Designing a minibinder against a Butyrivibrio nuclease-domain protein

The target is the Phage-Barnase-EndoU-ColicinE5/D-RelE like nuclease 2 domain-containing protein from Butyrivibrio.

Target sequence: MNSYTELSVEKILNEKCVSIGTIPKEIADFIESKKPKLHIDTTSQIAFWDNRIAHTEDHKNDFMSDIMYEDCFKTIPDFIRNPDVISVKKDNSSISFIKRLSQDISVVVRITNKGTYSYRTMYPLMSAQLDKYLQDGTAWEYPKNEAEN

Starting binder sequence: MSRRRRREKRRVRRLFRRAKRLFRAMRAAGEGGPAYRALSALFQEAEAEFERAYRAFFNEYEDDDDEDFDDYYQ

Modelled complex:
Amino acid sequence: MNSYTELSVEKILNEKCVSIGTIPKEIADFIESKKPKLHIDTTSQIAFWDNRIAHTEDHKNDFMSDIMYEDCFKTIPDFIRNPDVISVKKDNSSISFIKRLSQDISVVVRITNKGTYSYRTMYPLMSAQLDKYLQDGTAWEYPKNEAEN
Amino acid sequence: MSRRRRREKRRVRRLFRRAKRLFRAMRAAGEGGPAYRALSALFQEAEAEFERAYRAFFNEYEDDDDEDFDDYYQ
């Protein structure tokens, strides 16, 4: 399975499945500090299967523009490496990697599969949703991006 | 009450979907015209109404799951 830091629909369709990398150790450590019962395998590749393209495109019209959608799509691997906010589903089945752009954009990864994690979708959050996650303690600002400060 | 909670949650979900539809319509109209401006105003009102209802619902039913508001397709 080939790994990419910039995605294209063509590559995913041609290869059926591509890797968008692994969850970095520092991010896994941060999540586990917030969710001690959750254990993240930092050796697990995150698979983007071709059938997730249509699921992602179902959200395209929720982005402010097609250009914003395409720019976010290309950089899905970077959401996982450089999130602004991280959210974990209450049942620990998925992690959302969120960037605070002109919209709050979430990339969702399912982590219940052994050996390989999977990309699920990308979509904009409404402000009240993100506010609730932060208030409930199911999302957290990610504090240490030294390259960006 | 289980029936009241379900009814209130359905209303919040309807408000969520309405705001999404207005956003999509506003985007389809394209910036710079009276249709865009009118839809933008309707979207802002719909978004504010959703936000009030969403916050009120989860303040009353703190343990409820918001998965029904996600646009994820299984």
């Amino acid at each position: 399975m080939n790994s990419y830091t910039e995605l294209s629909v063509e590559k995913i369709l041609n290869e059926k499945c591509v890797s968008i990398g692994t969850i970095p150790k520092e991010i896994a450590d941060f999540i586990e500090s917030k969710k001690p019962k959750l254990h993240i395998d930092t050796t697990s590749q995150i698979a983007f299967w071709d059938n997730r393209i249509a699921h992602t495109e179902d959200h395209k019209n929720d982005f402010m523009s097609d250009i914003m959608y395409e720019d976010c799509f290309k950089t899905i691997p970077d959401f996982i490496r450089n999130p602004d906010v991280i959210s974990v589903k209450k049942d620990n089945s998925s992690i959302s990697f969120i960037k605070r752009l002109s919209q709050d954009i979430s990339v969702v990864v399912r982590i219940t599969n052994k050996g390989t994690y999977s990309y699920r979708t990308m979509y904009p959050l409404m402000s009240a949703q993100l506010d609730k996650y932060l208030q409930d303690g199911t999302a957290w600002e990610y504090p240490k991006n030294e390259a960006e400060n | 009450m289980s029936r009241r909670r379900r009814r209130e949650k359905r209303r919040v979900r309807r408000l969520f979907r309405r705001a999404k539809r207005l956003f999509r319509a506003m985007r389809a109209a394209g910036e710079g015209g009276p249709a865009y401006r009118a839809l933008s105003a309707l979207f802002q009102e719909a978004e504010a109404e959703f936000e009030r209802a969403y916050r009120a619902f989860f303040n009353e039913y703190e343990d409820d799951d918001d998965e029904d508001f996600d646009d994820y397709y299984q």

All structures and outcomes here are computed predictions, untested by experiment.

1. The starting binder is the first template, the best design so far against which a variant is judged. Its Phe50 rests on target Met126, and its Tyr72 on target Val108, Thr121 and Tyr123. Should Phe50→Met/Tyr72→Thr be considered a gain-of-binding variant? Prediction: No, it loses binding heavily. Met50 keeps target Met126 and adds Ala128, while Thr72 loses target Val108. Aromatic bulk may matter at either position.

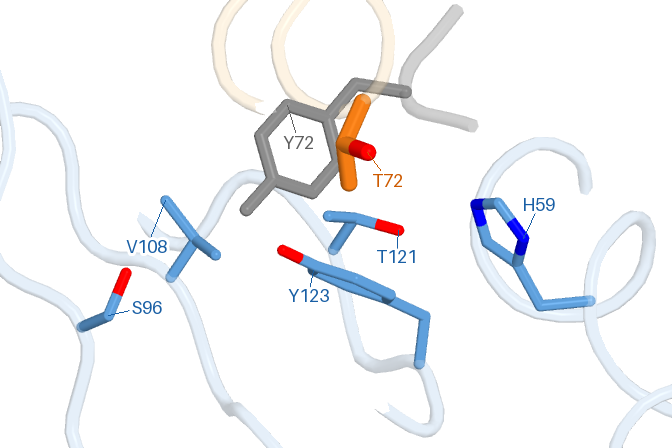
Tyr72→Thr near target Val108, Thr121 and Tyr123, with the old side chain gray, the new one orange and target residues blue. In every panel, a dashed line is a polar contact in that particular model; the text follows the consensus of the predictions, so the two can differ.

2. Binder Lys20 grazes target Asp62 and Pro124, while binder Tyr72 lies in a loop against the target's strands. Would you expect Lys20→Ala/Tyr72→Pro to help this binder engage the target? Prediction: No, it should greatly hinder engagement. No reliable bound arrangement emerges. Proline removes the aromatic ring and restricts the backbone, a plausible cause, although Ala20 may contribute.

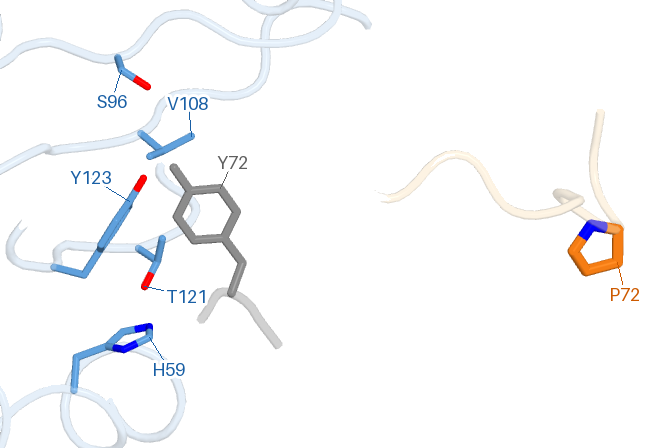
Tyr72→Pro overlaid on the template's pose, near target Val108, Thr121 and Tyr123.

3. Binder Arg27, in helix 1, hydrogen-bonds to the backbone of target Lys60 and Phe63 and forms a salt bridge with target Asp66. Binder Glu67 pairs with target Lys89, and binder Lys20 lies near target Asp62. True or false: relative to the template, Lys20→Glu/Arg27→Glu/Glu67→Gln would favor binding. Prediction: False; it would strongly disfavor binding. The binder cannot be placed with confidence. Both salt bridges lose a charged partner, and the target's aspartates probably repel the new glutamates.

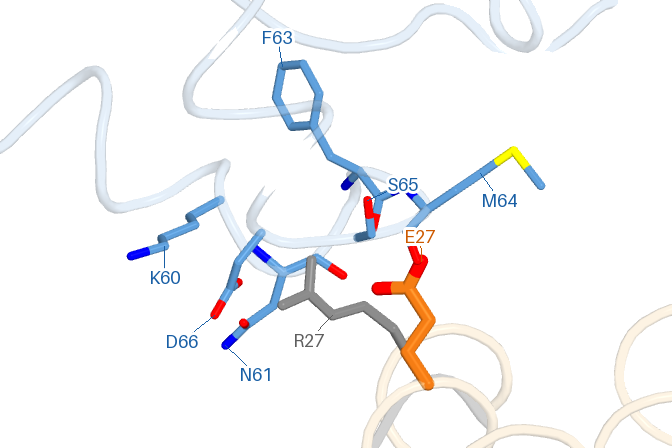
Arg27→Glu overlaid on the template's pose, near target Lys60, Phe63 and Asp66.

4. Binder Asn59 has no stable contact, binder Glu67 pairs with target Lys89, and binder Asp71 touches target His59 close to the like-charged target Asp62. Should Asn59→Asp/Glu67→Lys/Asp71→Glu be considered a gain-of-binding variant? Prediction: Yes, it gains binding and becomes the template. Asp59 forms a salt bridge with target Lys132. Lys67 lies against target Lys89 and Tyr133 and hydrogen-bonds to target Thr138, while Glu71 has no lasting partner. Both new contacts and reduced repulsion may help, but their shares cannot be separated.

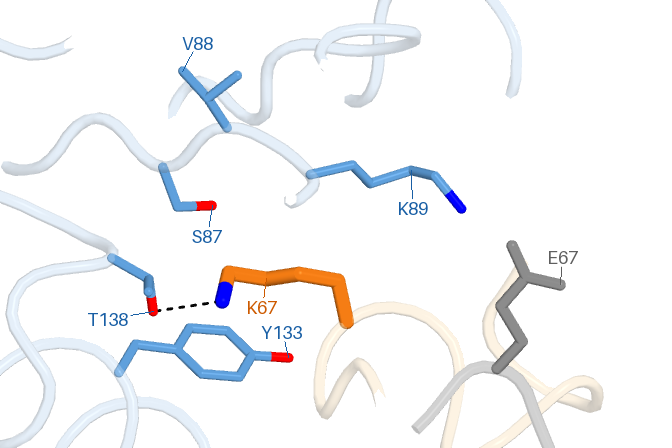
Glu67→Lys near target Lys89, Tyr133 and Thr138, with the earlier binder overlaid on the variant's pose.

5. Binder Arg24 forms a salt bridge with target Asp62, and binder Phe69 brushes target Gln129. Would you expect Arg24→Lys/Phe69→Ile to help this binder engage the target? Prediction: No, it should severely hinder engagement. There is no trustworthy pose to inspect. Lysine keeps the charge, so if position 24 is responsible, arginine's reach and extra hydrogen-bond donors may be what matters.

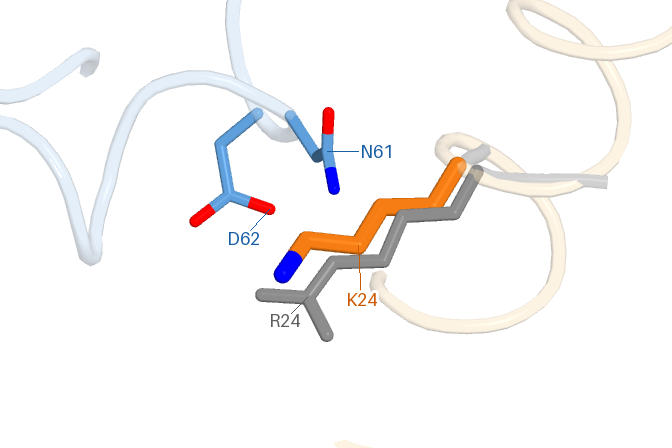
Arg24→Lys overlaid on the template's pose, near target Asn61 and Asp62.

6. Binder Asp70, in helix 3, only skims target Gln129. True or false: relative to the template, Asp70→Asn would favor binding. Prediction: False; it would strongly disfavor binding. The variant finds no convincing placement. The mutation removes a charge while keeping nearly the same shape, and the sparse contact does not explain why this template is so sensitive.

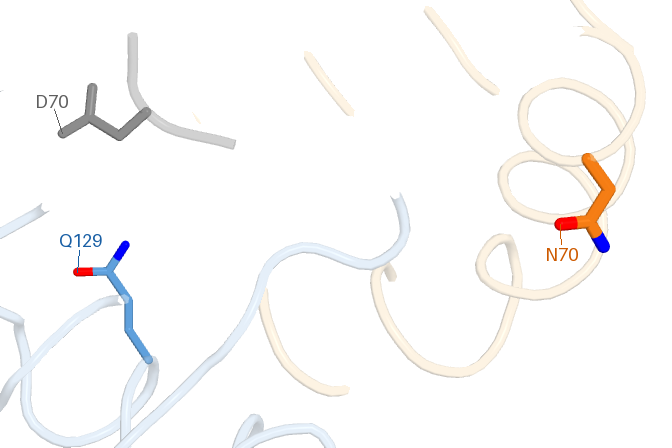
Asp70→Asn overlaid on the template's pose, near target Gln129.

7. Binder Tyr54, in helix 2, sits against target Gln129 and Lys132. Should Tyr54→Phe be considered a gain-of-binding variant? Prediction: No, binding is about neutral, and the template stays. Phe54 keeps both contacts, suggesting that the ring does the packing and the hydroxyl is dispensable.

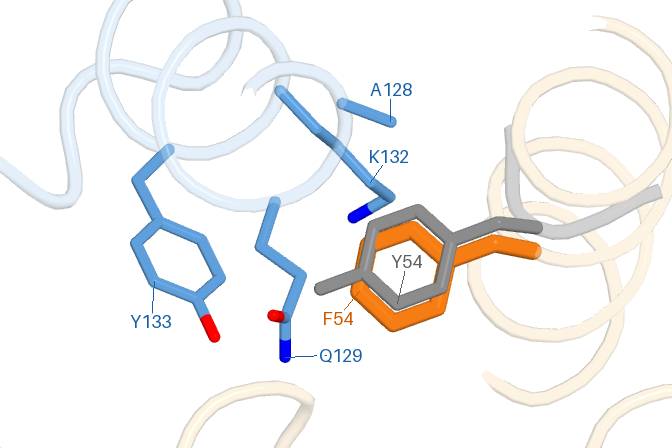
Tyr54→Phe beside target Gln129 and Lys132.

8. Binder Tyr54 still meets target Gln129 and Lys132, and binder Glu62, in the loop after helix 2, hydrogen-bonds through its backbone to target Lys90. Would you expect Tyr54→Phe/Glu62→Pro to help this binder engage the target? Prediction: Yes, it should help, and both mutations enter the template. Both positions keep their contacts. Since Phe54 alone is neutral, the gain points to Pro62, which may stiffen the loop in a shape suited to the target.

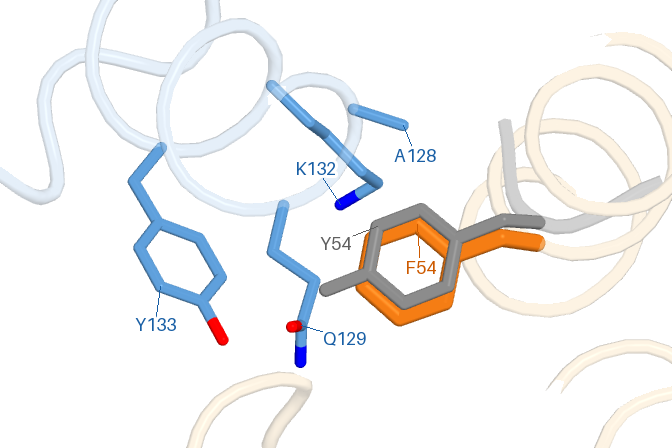
Tyr54→Phe among target Ala128, Gln129, Lys132 and Tyr133.

9. Binder Lys20 now touches target Asp62 and Met126, while binder Arg55 leans on target Lys132 and hydrogen-bonds to target Gln135. True or false: relative to the template, Lys20→Trp/Arg55→Asn would favor binding. Prediction: False; binding would be essentially unaffected, so neither mutation is kept. Trp20 adds packing against target Pro124, but the shorter Asn55 loses the bond to target Gln135. The effects may cancel.

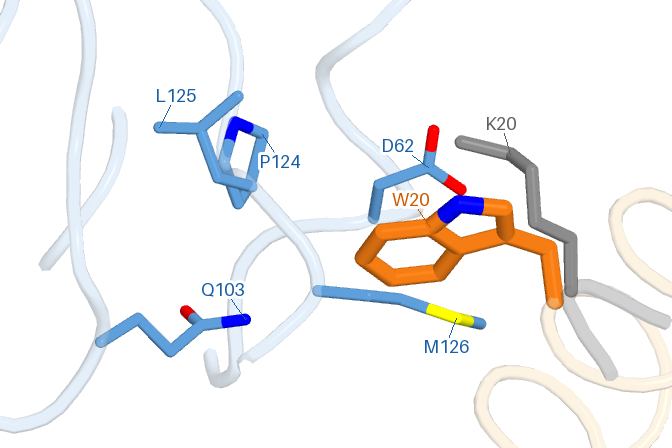
Lys20→Trp beside target Asp62, Pro124 and Met126.

10. Binder Phe54 contacts target Gln129 and Lys132. Binder Lys67 lies among target Ser87, Val88, Lys89 and Tyr133, hydrogen-bonding to target Thr138. Should Phe54→Met/Lys67→Ile be considered a gain-of-binding variant? Prediction: No, it loses binding by a wide margin. Met54 packs against target Ala128 and Lys132, but Ile67 disengages, and neighboring binder Asp66 loses its salt bridge to target Lys132. A branched, nonpolar side chain probably suits the partly polar site around position 67 poorly.

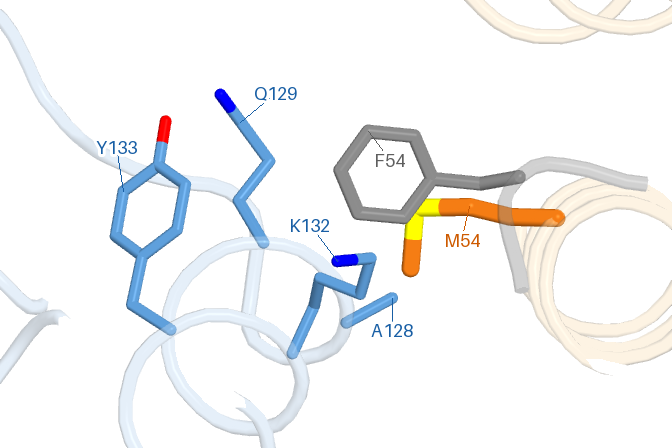
Phe54→Met beside target Ala128, Gln129 and Lys132.

11. The backbone of binder Asp63 hydrogen-bonds to target Lys90, and binder Lys67 reaches between target Ser87, Tyr133 and Thr138. Would you expect Asp63→Pro/Lys67→Thr to help this binder engage the target? Prediction: No, it should greatly hinder engagement. Binder positions 62 and 63 both lose their backbone bonds to target Lys90, and Thr67 merely grazes target Lys89. Proline here may distort the loop, and threonine seems too short to replace lysine.

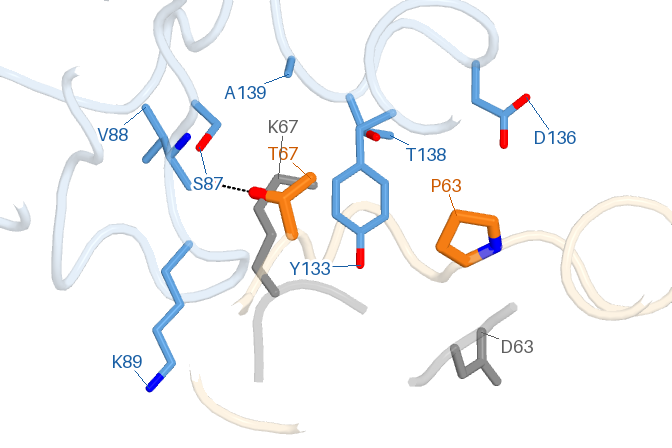
Asp63→Pro/Lys67→Thr with target Ser87, Lys89, Tyr133 and Thr138.

12. Binder Phe16, in helix 1, rests on target Met126. True or false: relative to the template, Phe16→Leu would favor binding. Prediction: False; binding would be about the same, and Phe16 stays. Leu16 also packs against target Met126, so a sizeable hydrophobic side chain appears sufficient even without a ring.

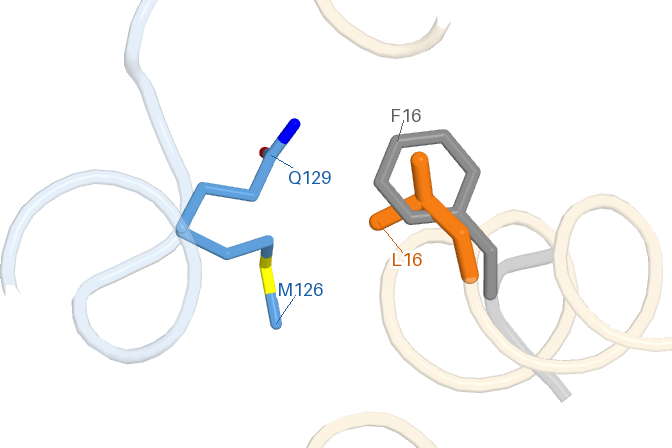
Phe16→Leu beside target Met126 and Gln129.

13. Binder Phe58, late in helix 2, makes only glancing contact with target Lys132. Should Phe58→Met be considered a gain-of-binding variant? Prediction: Yes, it gains binding and becomes the template. Met58 just brushes target Lys132 and Asp136, and the salt bridge to that lysine passes from binder Asp66 to binder Asp59. A flexible side chain may let its neighbors settle, but direct contacts do not explain the gain.

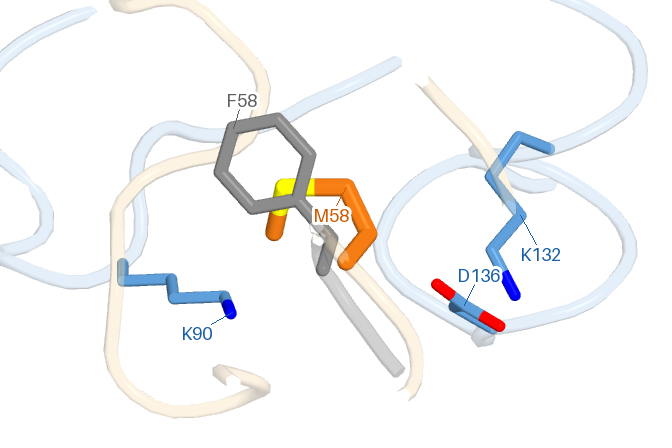
Phe58→Met near target Lys90, Lys132 and Asp136.

14. Binder Phe16 touches target Met126, while binder Arg24 and Arg27 form salt bridges with target Asp62 and Asp66, respectively. Would you expect Phe16→Asn/Arg24→Ser/Arg27→His to help this binder engage the target? Prediction: No, it should severely hinder engagement. No dependable pose is found. Helix 1 gives up a hydrophobic side chain and two long, positive ones, probably leaving it poorly matched to this acidic surface.

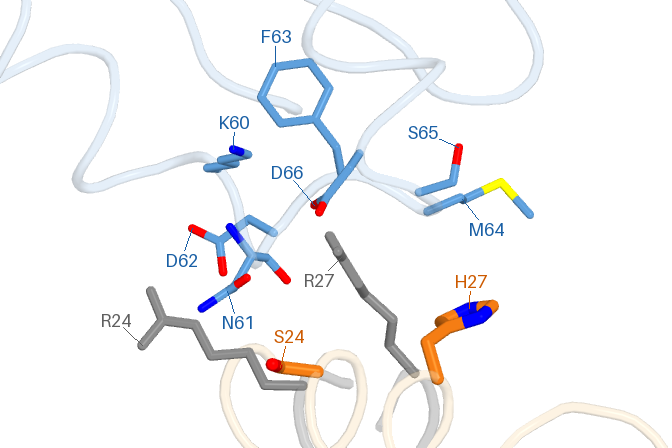
Arg24→Ser/Arg27→His overlaid on the template's pose, near target Asp62, Phe63 and Asp66.

15. Binder Arg24 and Arg27 hold those same salt bridges, and the binder's own Asp66 contacts target Tyr133 and Thr138. True or false: relative to the template, Arg24→Gln/Arg27→Tyr/Asp66→His would favor binding. Prediction: False; it would strongly disfavor binding. The binder adopts a different pose, with Gln24 at target Gln45 and Thr116, Tyr27 at target Val18, Ser19 and Gln45, and His66 unengaged. The arginines may help specify where the binder docks, though the third mutation clouds that reading.

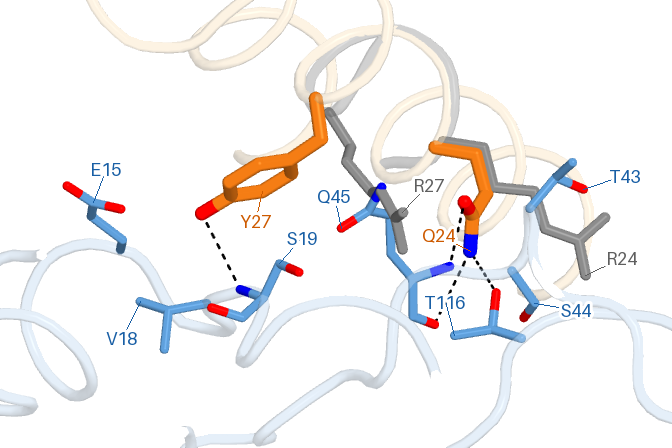
Arg24→Gln/Arg27→Tyr near target Val18, Ser19, Gln45 and Thr116, with the earlier binder overlaid on the variant's pose.

16. Binder Lys20 skims target Asp62, binder Phe69 has no stable partner, and binder Asp70 hydrogen-bonds to target Tyr123 and Gln129. Should Lys20→Met/Phe69→Ile/Asp70→Asn be considered a gain-of-binding variant? Prediction: Yes, it gains binding, and all three mutations join the template. Met20 packs against target Asp62, Pro124 and Met126, and Ile69 grazes target Gln129. Asn70 rests on target Tyr123 and bonds to target Gln129. The pose shifts, with binder Arg24 trading target Asp62 for the backbone of target Phe63. Added hydrophobic packing may help, but no mutation is isolated. Asn70 alone fares very badly in variant 6, so its effect appears to depend on context.

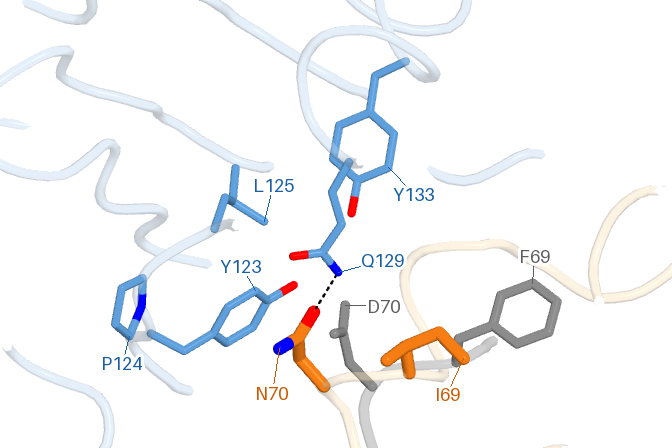
Phe69→Ile/Asp70→Asn near target Tyr123, Gln129 and Tyr133.

17. Binder Arg17 and Phe43 lightly touch target Asp62 and Met126, respectively. Binder Asp66 pairs with target Lys132, beside target Tyr133 and Asp136. Would you expect Arg17→Phe/Phe43→Ile/Asp66→Lys to help this binder engage the target? Prediction: No, it should greatly hinder engagement. Phe17 packs against target Asp62, but Ile43 and Lys66 hold no contacts. Reversing the charge next to target Lys132 is a likely cost, though the other mutations may share the blame.

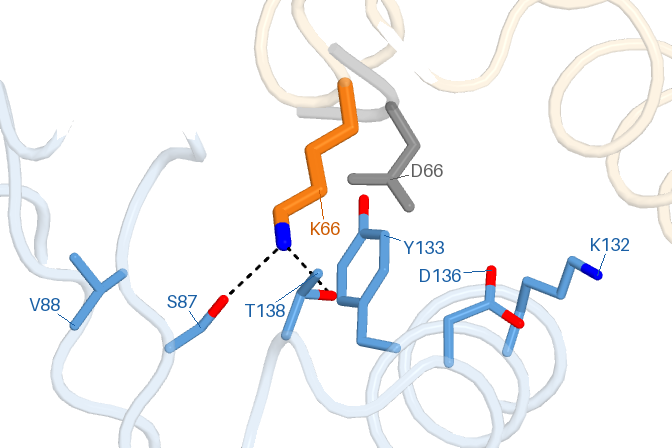
Binder Asp66→Lys near target Lys132, Tyr133 and Asp136.

18. Binder Ile69 grazes target Gln129, and binder Tyr72 now rests on target His59. True or false: relative to the template, Ile69→Glu/Tyr72→Leu would favor binding. Prediction: False; it would disfavor binding. Glu69 gains hydrogen bonds to target His59 and Thr121, while Leu72 loses contact. The new bonds may not repay the loss of tyrosine packing and the cost of stripping water from a charged group.

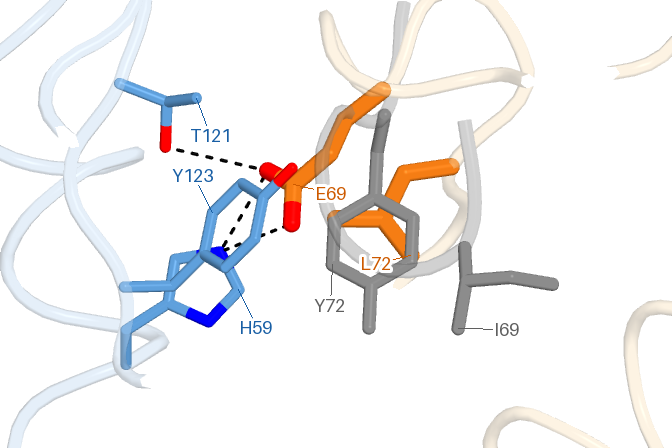
Ile69→Glu/Tyr72→Leu near target His59, Thr121 and Tyr123, with the earlier binder overlaid on the variant's pose.

19. Binder Ile69 again starts at the edge of target Gln129, with binder Tyr72 on target His59. Should Ile69→Met/Tyr72→Phe be considered a gain-of-binding variant? Prediction: No, it loses binding. Met69 packs against target Gln129, but Phe72 has no lasting contact and the pose shifts. Tyrosine's hydroxyl may help seat this ring, although Met69 could also drive the change.

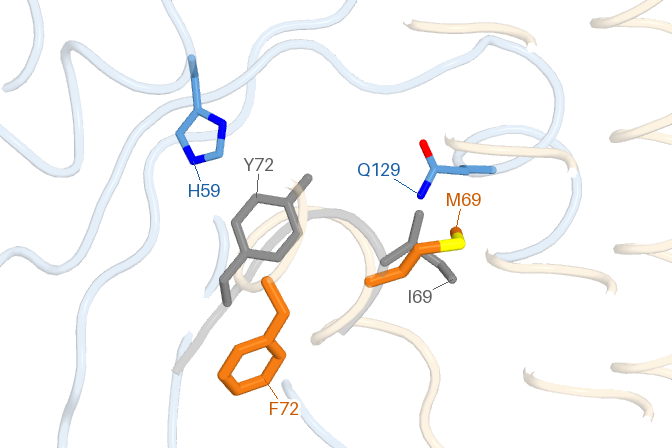
Ile69→Met/Tyr72→Phe near target His59 and Gln129.

The best design overall is variant 16, predicted to bind far better than the start. It carries Lys20→Met/Tyr54→Phe/Phe58→Met/Asn59→Asp/Glu62→Pro/Glu67→Lys/Phe69→Ile/Asp70→Asn/Asp71→Glu, and its interface is modelled with confidence.

Final binder sequence: MSRRRRREKRRVRRLFRRAMRLFRAMRAAGEGGPAYRALSALFQEAEAEFERAFRAFMDEYPDDDDKDINEYYQ

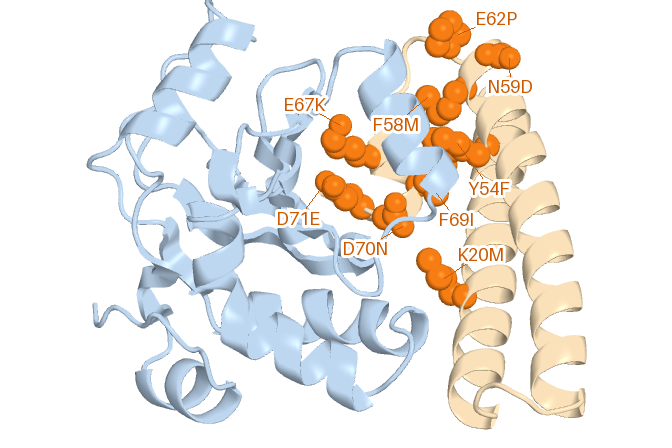
The whole final complex, with the target pale blue, the binder pale orange and side chains that differ from the start as orange spheres.

The predictions favor a binder that surrounds target Met126 with hydrophobic side chains, here Phe16, Met20 and Phe50, with leucine tolerated at 16. They also favor arginines at binder positions 24 and 27, facing the acidic stretch from target Asp62 to Asp66. In the final model, Arg24 pairs with target Asp66 and Arg27 lies on target Met64.

Along the target helix bearing Gln129, Lys132 and Tyr133, the favored binder has an aromatic ring at 54, methionine at 58, aspartate at 66 and a long, polar lysine at 67. Proline at binder position 62 suits the loop whose backbone holds target Lys90. Near the binder's end, Asn70 and Glu71 meet target Tyr123, and Tyr72 meets target His59.

The predictions argue against replacing the two arginines or Tyr72, putting short branched residues at 67, reversing the charge at 66, or adding proline at 63. Each warning comes from variants with several mutations, so the individual causes remain inferences.